The target is a translation initiation inhibitor from Hexamitidae.

Target sequence: MPTPTFLVCPDVVKFENVGQIAVVNGMVYLGGSVGIDKSGTLHKTLEEQTRQTFDNIRKCLEYANSGLDCIVSLNIFLSTSLSDSEEARFNELYREVFCTPATRPCRCCVRAQLQEGLLVEVVNVVAAQK

Starting nanobody, numbered sequentially along the chain: QVQLQESGGGLVMTGGSLRLSCAVSGRTVDKIAVAWFRQAPGKEREFVSGMLLGFGAMYSADSVKDRFTISRDKTKNTVYLQMNSLKPEDTAVYYCAALTNIVGARRVDPEEFDYWGQGTQVTVSS

All structures and binding effects described here are computed predictions, not laboratory measurements.

The first mutant carries G104P in the binder's CDR3, where Gly104 makes a backbone-to-backbone hydrogen bond with target Leu42. My guess, going by the prediction, is that G104P greatly weakens binding. The model finds no reliable placement for the mutant. Proline restricts the backbone and has no amide hydrogen, so it probably disrupts the pairing with the target.

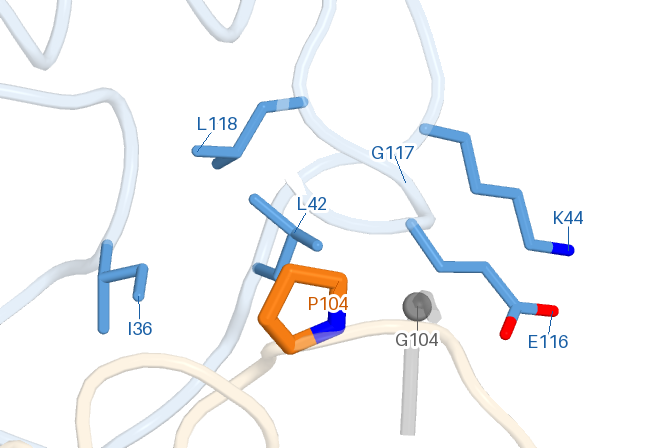
G104P laid onto the parent's pose near target Leu42 and Lys44, with the old side chain gray, the new one orange and target residues blue. Only one of the repeated predictions is pictured each time, with dashes for its possible hydrogen bonds; the text goes by what most predictions agree on, which may be fewer bonds.

Next come G56D, G104F and R106G. Gly56 in CDR2 pairs with the backbone of target Glu16, Gly104 pairs with target Leu42, and Arg106 only grazes target Thr41. When it comes to this trio, predicted binding gets much worse, and no dependable pose emerges. Either glycine replacement could crowd a backbone pairing, and Asp56 might repel target Glu16, but the effects cannot be separated.

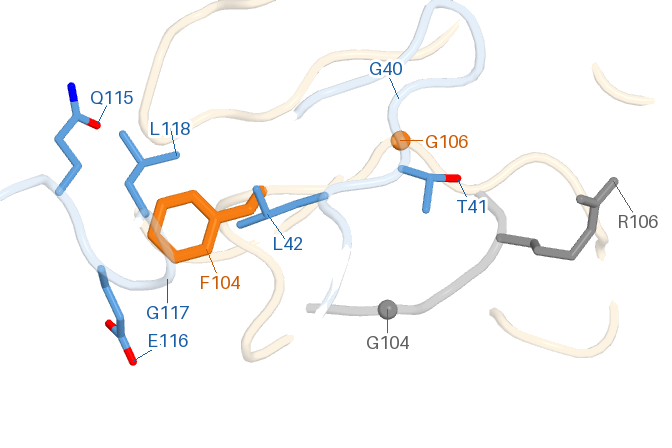
G104F and R106G laid onto the parent's pose near target Gly40, Thr41 and Leu42.

A105R changes a CDR3 alanine whose backbone hydrogen-bonds to target Thr41. Put simply, the binder is predicted to stick about as tightly as before. Arg105 merely brushes that threonine, suggesting that the original bond contributes little. The mutation is not kept.

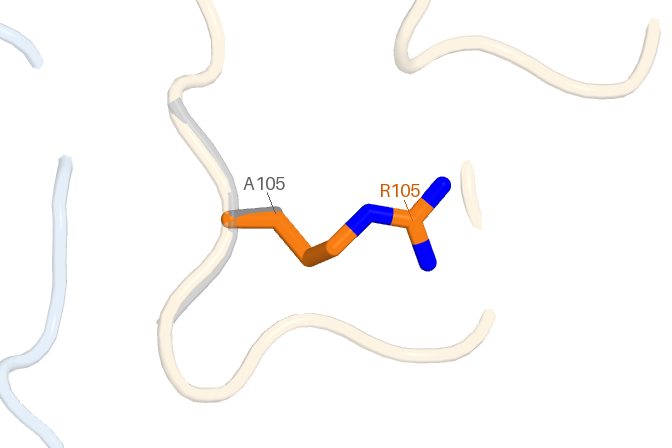
A105R, with no target residue close enough to be drawn.

V108D replaces a CDR3 valine resting against target Ser39. Introduced into the binder, it gives a predicted affinity that is roughly conserved. Asp108 has no lasting contact with the target, so the valine's packing seems dispensable. The parent stays as it is.

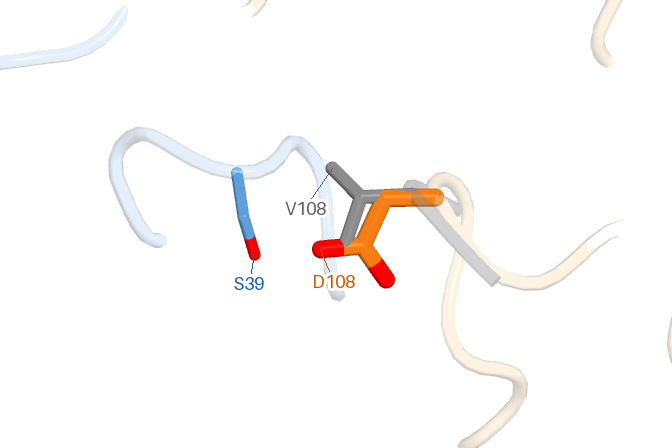
V108D beside target Ser39.

A57Y enlarges a CDR2 alanine that lies against target Phe15. Compared with the parent, it produces far looser predicted binding, with no trustworthy pose. Ala57 sits between two binder residues that pair with the target's backbone, and a tyrosine ring probably cannot fit without forcing the chains apart.

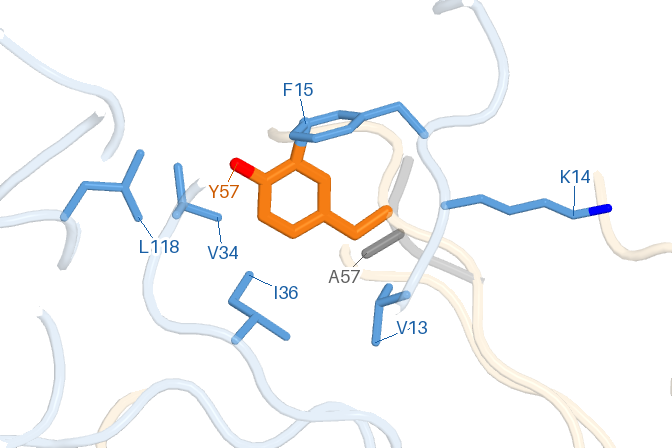
A57Y near target Val13, Lys14, Phe15 and Ile36.

F55Y adds a hydroxyl to the CDR2 ring that nestles among target Phe15, Ile36, Leu42, Gln115 and Leu118. My guess from the model is that binding is essentially unchanged. Tyr55 keeps this packing and hydrogen-bonds to the backbone of target Glu116. Elsewhere, binder Lys65 meets target Pro10, while binder Asp62 forms a salt bridge with target Lys38 but nears the like-charged Asp11. The ring appears to matter more than these additions, and Phe55 stays.

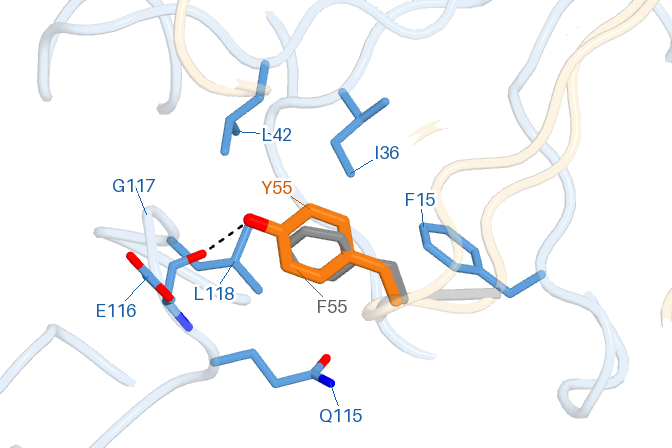
F55Y among target Phe15, Ile36, Leu42, Gln115, Glu116 and Leu118.

The next mutant combines L52T, Y59Q and G104D. In CDR2, Leu52 contacts target Ile36 and Tyr59 covers target Ser39 and Gly40, while CDR3's Gly104 pairs with target Leu42. With these three, predicted binding gets much worse, and the model cannot settle on a pose. Lost nonpolar packing and a side chain in place of glycine are both plausible causes.

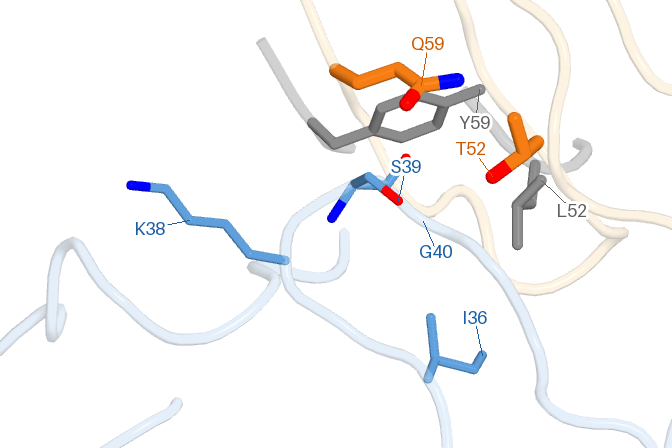
Y59Q and L52T near target Ile36, Lys38, Ser39 and Gly40.

R107G removes a CDR3 side chain that lies against target Gly40 and hydrogen-bonds to its backbone. In short, the binder is predicted to stick more tightly. Gly107 makes a backbone-to-backbone hydrogen bond with target Ser39, perhaps because glycine's flexibility lets the two loops meet directly. This mutant becomes the parent.

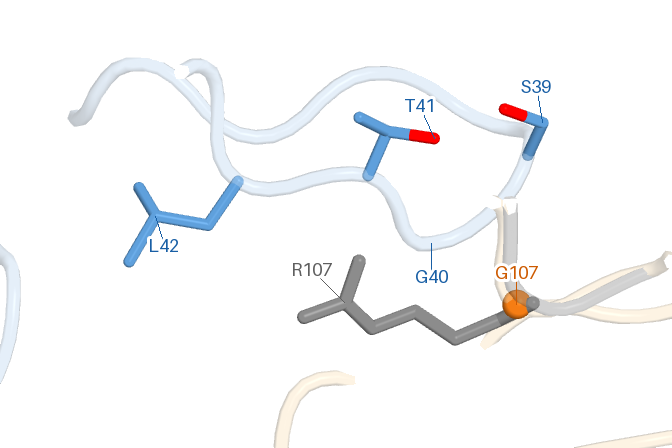
R107G beside target Ser39, Gly40, Thr41 and Leu42.

L52S, A57R and Y59L all fall in CDR2. In this parent, Leu52 only skims target Gly40, Ala57 rests on target Phe15, and Tyr59 covers target Ser39 and Gly40. Introduced together, they give a predicted affinity that is badly compromised, with no credible pose. Arg57 may be too bulky, as tyrosine seemed to be, though the other two mutations could contribute.

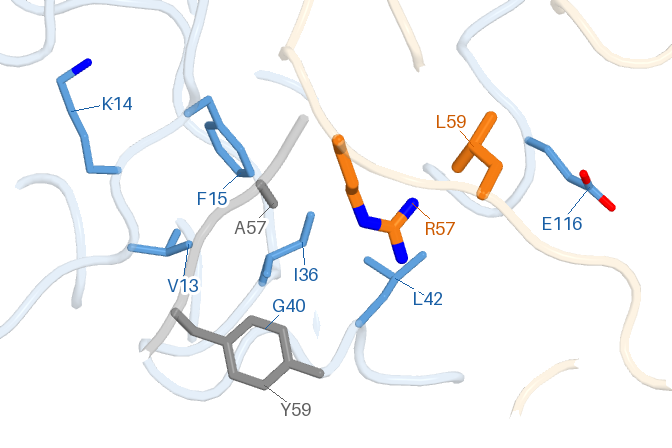
A57R and Y59L near target Lys14, Phe15, Ile36 and Gly40.

Another mutant combines F55R, Y59H and V103Q. Phe55 here contacts target Phe15, Gln115 and Leu118, Tyr59 lies on target Ser39 and Gly40, and CDR3's Val103 meets target Lys44. Compared with the parent, the set produces far looser predicted binding, in a different pose. Arg55 lies against target Phe15 and Ile36, hydrogen-bonds to Gln115 and forms a salt bridge with Glu121. His59 moves to target Lys44, and Gln103 to target Gln113. The new polar contacts apparently cannot make up for the original fit, but no single mutation can be blamed.

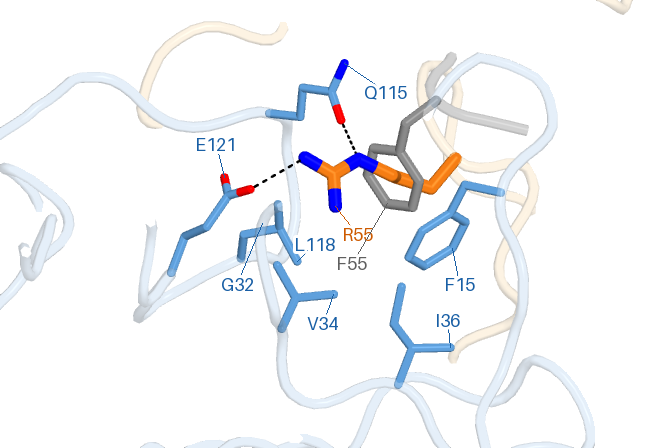
F55R near target Phe15, Ile36, Gln115, Leu118 and Glu121.

L53M alters a CDR2 leucine in only glancing contact with target Leu42 and Glu116. My guess, based on the model, is that L53M strengthens binding. Met53 has no steady target contact, but binder Lys31 regains a salt bridge with target Glu116, Leu52 settles on target Ile36, and Phe55 on target Leu42. Binder Met51 loses its contact with target Glu16. The benefit is probably indirect, through a better-seated CDR2, and Met53 is carried forward.

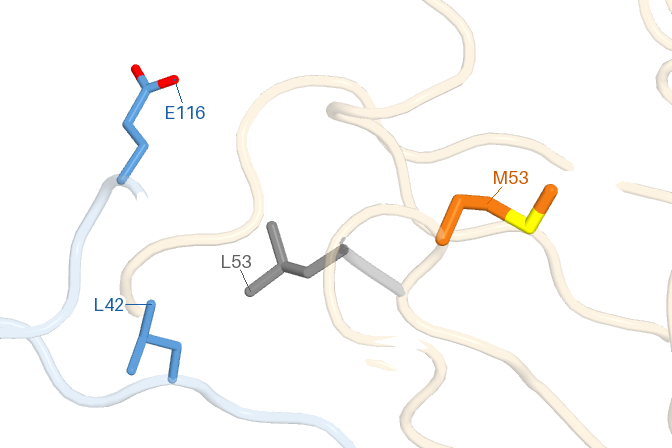
L53M near target Leu42 and Glu116.

Y59Q and G104D return, now with R106H. Tyr59 covers target Ser39 and Gly40, Gly104 pairs with target Leu42, and Arg106 lightly touches target Ser39 and Thr41. When it comes to this combination, predicted binding gets much worse, without a reliable pose. The same pair has now fared poorly with different companions, which casts suspicion on it without distinguishing its members.

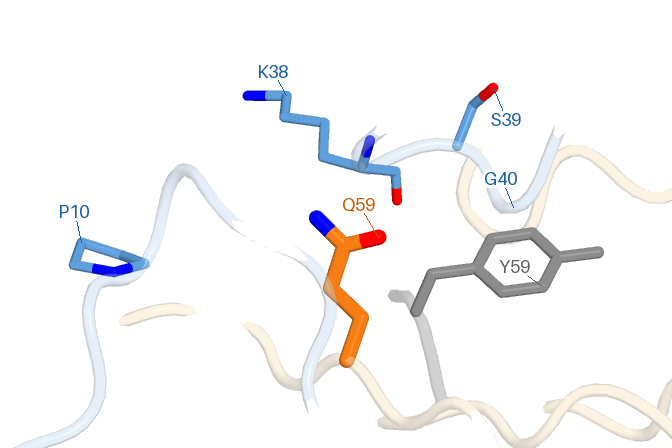
Y59Q near target Pro10, Lys38, Ser39 and Gly40.

I102K puts a charge on a CDR3 position that just brushes target Leu42. Put simply, the binder is predicted to stick less tightly, so Ile102 stays. Lys102 makes the same faint contact, which leaves the loss unexplained. A nonpolar, branched side chain may help shape the loop.

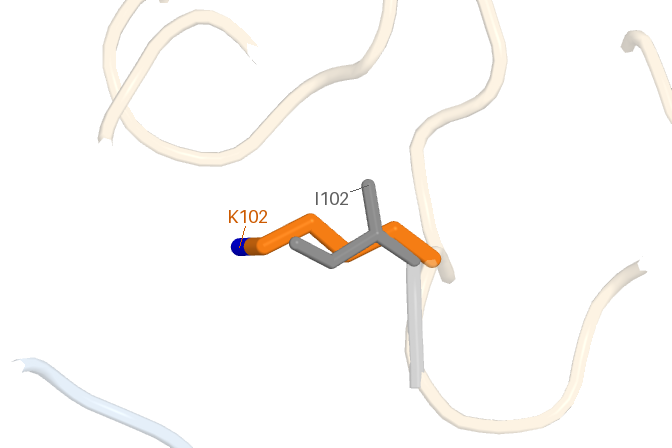
I102K, with no target residue near enough to be drawn.

I32L, G54R and V108D span all three CDRs. Ile32 has no steady target contact, the backbone of Gly54 hydrogen-bonds to target Gln115, and Val108 rests on target Ser39. Introduced together, they give a predicted affinity that is improved, and all three enter the parent. Leu32 still makes no lasting contact. Arg54 lies against target Glu116 and forms a salt bridge with it, while Asp108 both packs against target Ser39 and pairs with its backbone. The salt bridge is an attractive explanation, but G54R is never tested alone. V108D was neutral earlier, yet may behave differently beside Gly107.

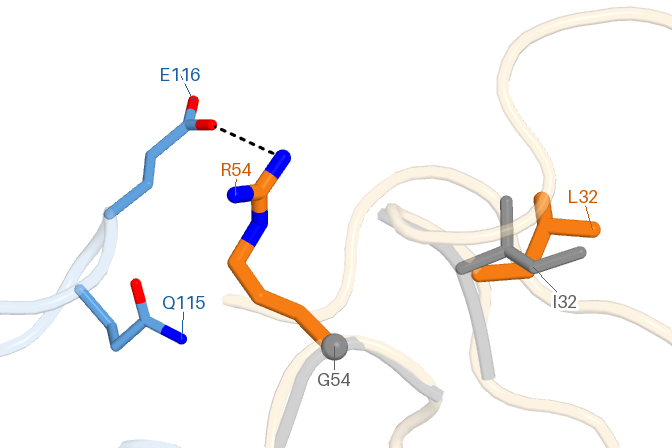
G54R and I32L, with target Gln115 and Glu116.

R54K, Y59D and G104R follow. Arg54 holds the salt bridge to target Glu116, Tyr59 covers target Ser39 and Gly40, and Gly104 pairs with target Leu42. Compared with the parent, this mutant produces far looser predicted binding, and its placement is uncertain. Lysine preserves the positive charge, so the more drastic changes at 59 and 104 are likelier causes.

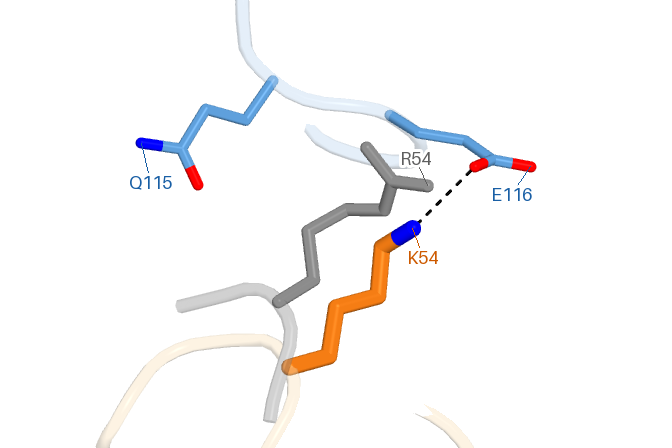
R54K beside target Gln115 and Glu116.

I102V trims the isoleucine that brushes target Leu42. My guess from the prediction is that binding is about unchanged. Val102 keeps the faint contact, and its contrast with lysine suggests that nonpolar character matters more here than exact size. The parent retains Ile102.

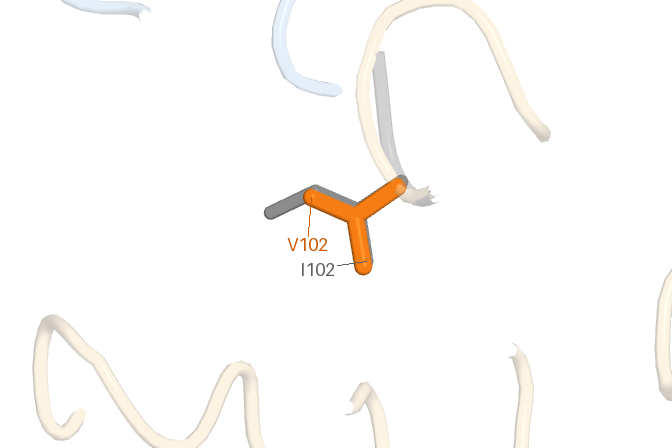
I102V, with no target residue within drawing range.

L52E makes acidic the CDR2 leucine that packs against target Ile36. With this mutation, predicted binding gets much worse. Glu52 has no steady target contact, and binder Met51 returning to target Glu16 does not compensate. A carboxylate is probably costly to bury beside isoleucine, and the hydrophobic packing is lost as well.

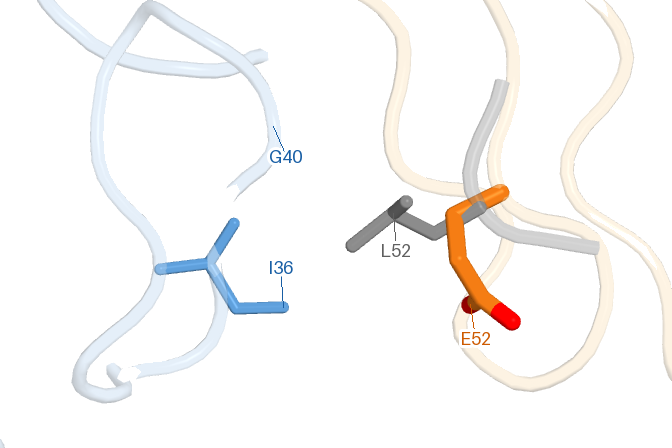
L52E near target Ile36 and Gly40.

R106Y swaps the CDR3 arginine that skims target Ser39 and Thr41 for an aromatic residue. Put simply, the binder is predicted to stick less tightly, and Arg106 is retained. Tyr106 skims the same residues, so the contacts do not explain the drop.

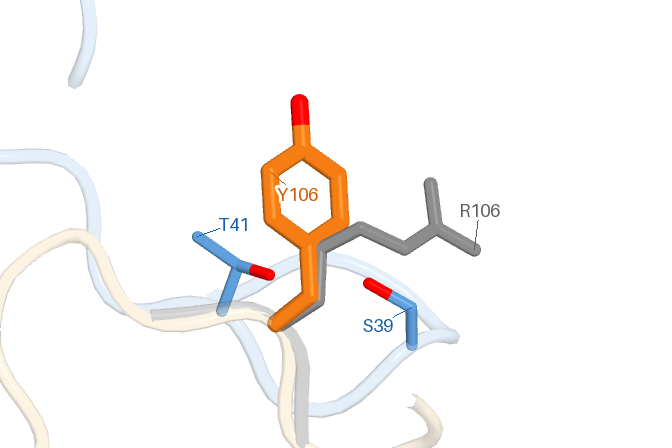
R106Y near target Ser39 and Thr41.

The best design carries I32L, L53M, G54R, R107G and V108D. It has a confidently modelled interface and is predicted to bind far better than the starting nanobody.

Final sequence: QVQLQESGGGLVMTGGSLRLSCAVSGRTVDKLAVAWFRQAPGKEREFVSGMLMRFGAMYSADSVKDRFTISRDKTKNTVYLQMNSLKPEDTAVYYCAALTNIVGARGDDPEEFDYWGQGTQVTVSS

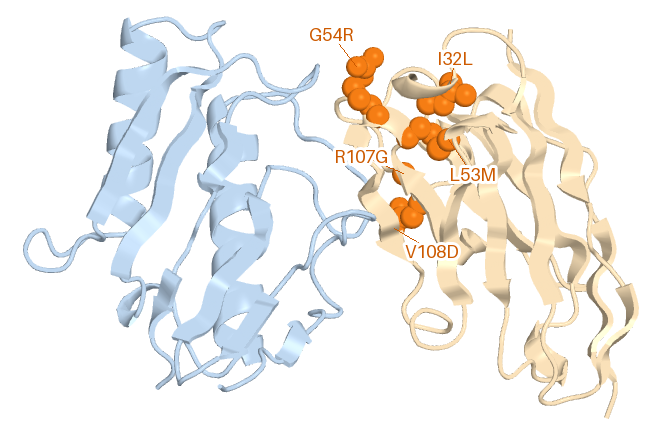
The final complex, with the target pale blue, the binder pale orange and the side chains that differ from the start as orange spheres.

The predictions favor a binder that covers the target's nonpolar patch while pairing with the backbone of nearby loops. An aromatic residue at binder position 55, Phe or Tyr, suits the patch around target Phe15, Ile36, Leu42 and Leu118. It is flanked by hydrophobic Leu52 on target Ile36 and small Ala57 on target Phe15. Binder Gly56 and Met58 pair with the backbone of target Glu16 and Lys14. In CDR3, glycine is favored at 104, against target Leu42, and at 107, which joins Asp108 in pairing with target Ser39.

Around this core, the favored design meets target acids with positive side chains: binder Lys31 and Arg54 at Glu116, and framework Arg72 at Glu16. Met53, Arg106 and Ile or Val at 102 are preferred despite scarcely touching the target. The predictions argue against an acid at 52, bulk at 57, lysine at 102 and proline at 104. Other replacements of Gly104, and any of Tyr59, also look risky, though these were tried only alongside other mutations.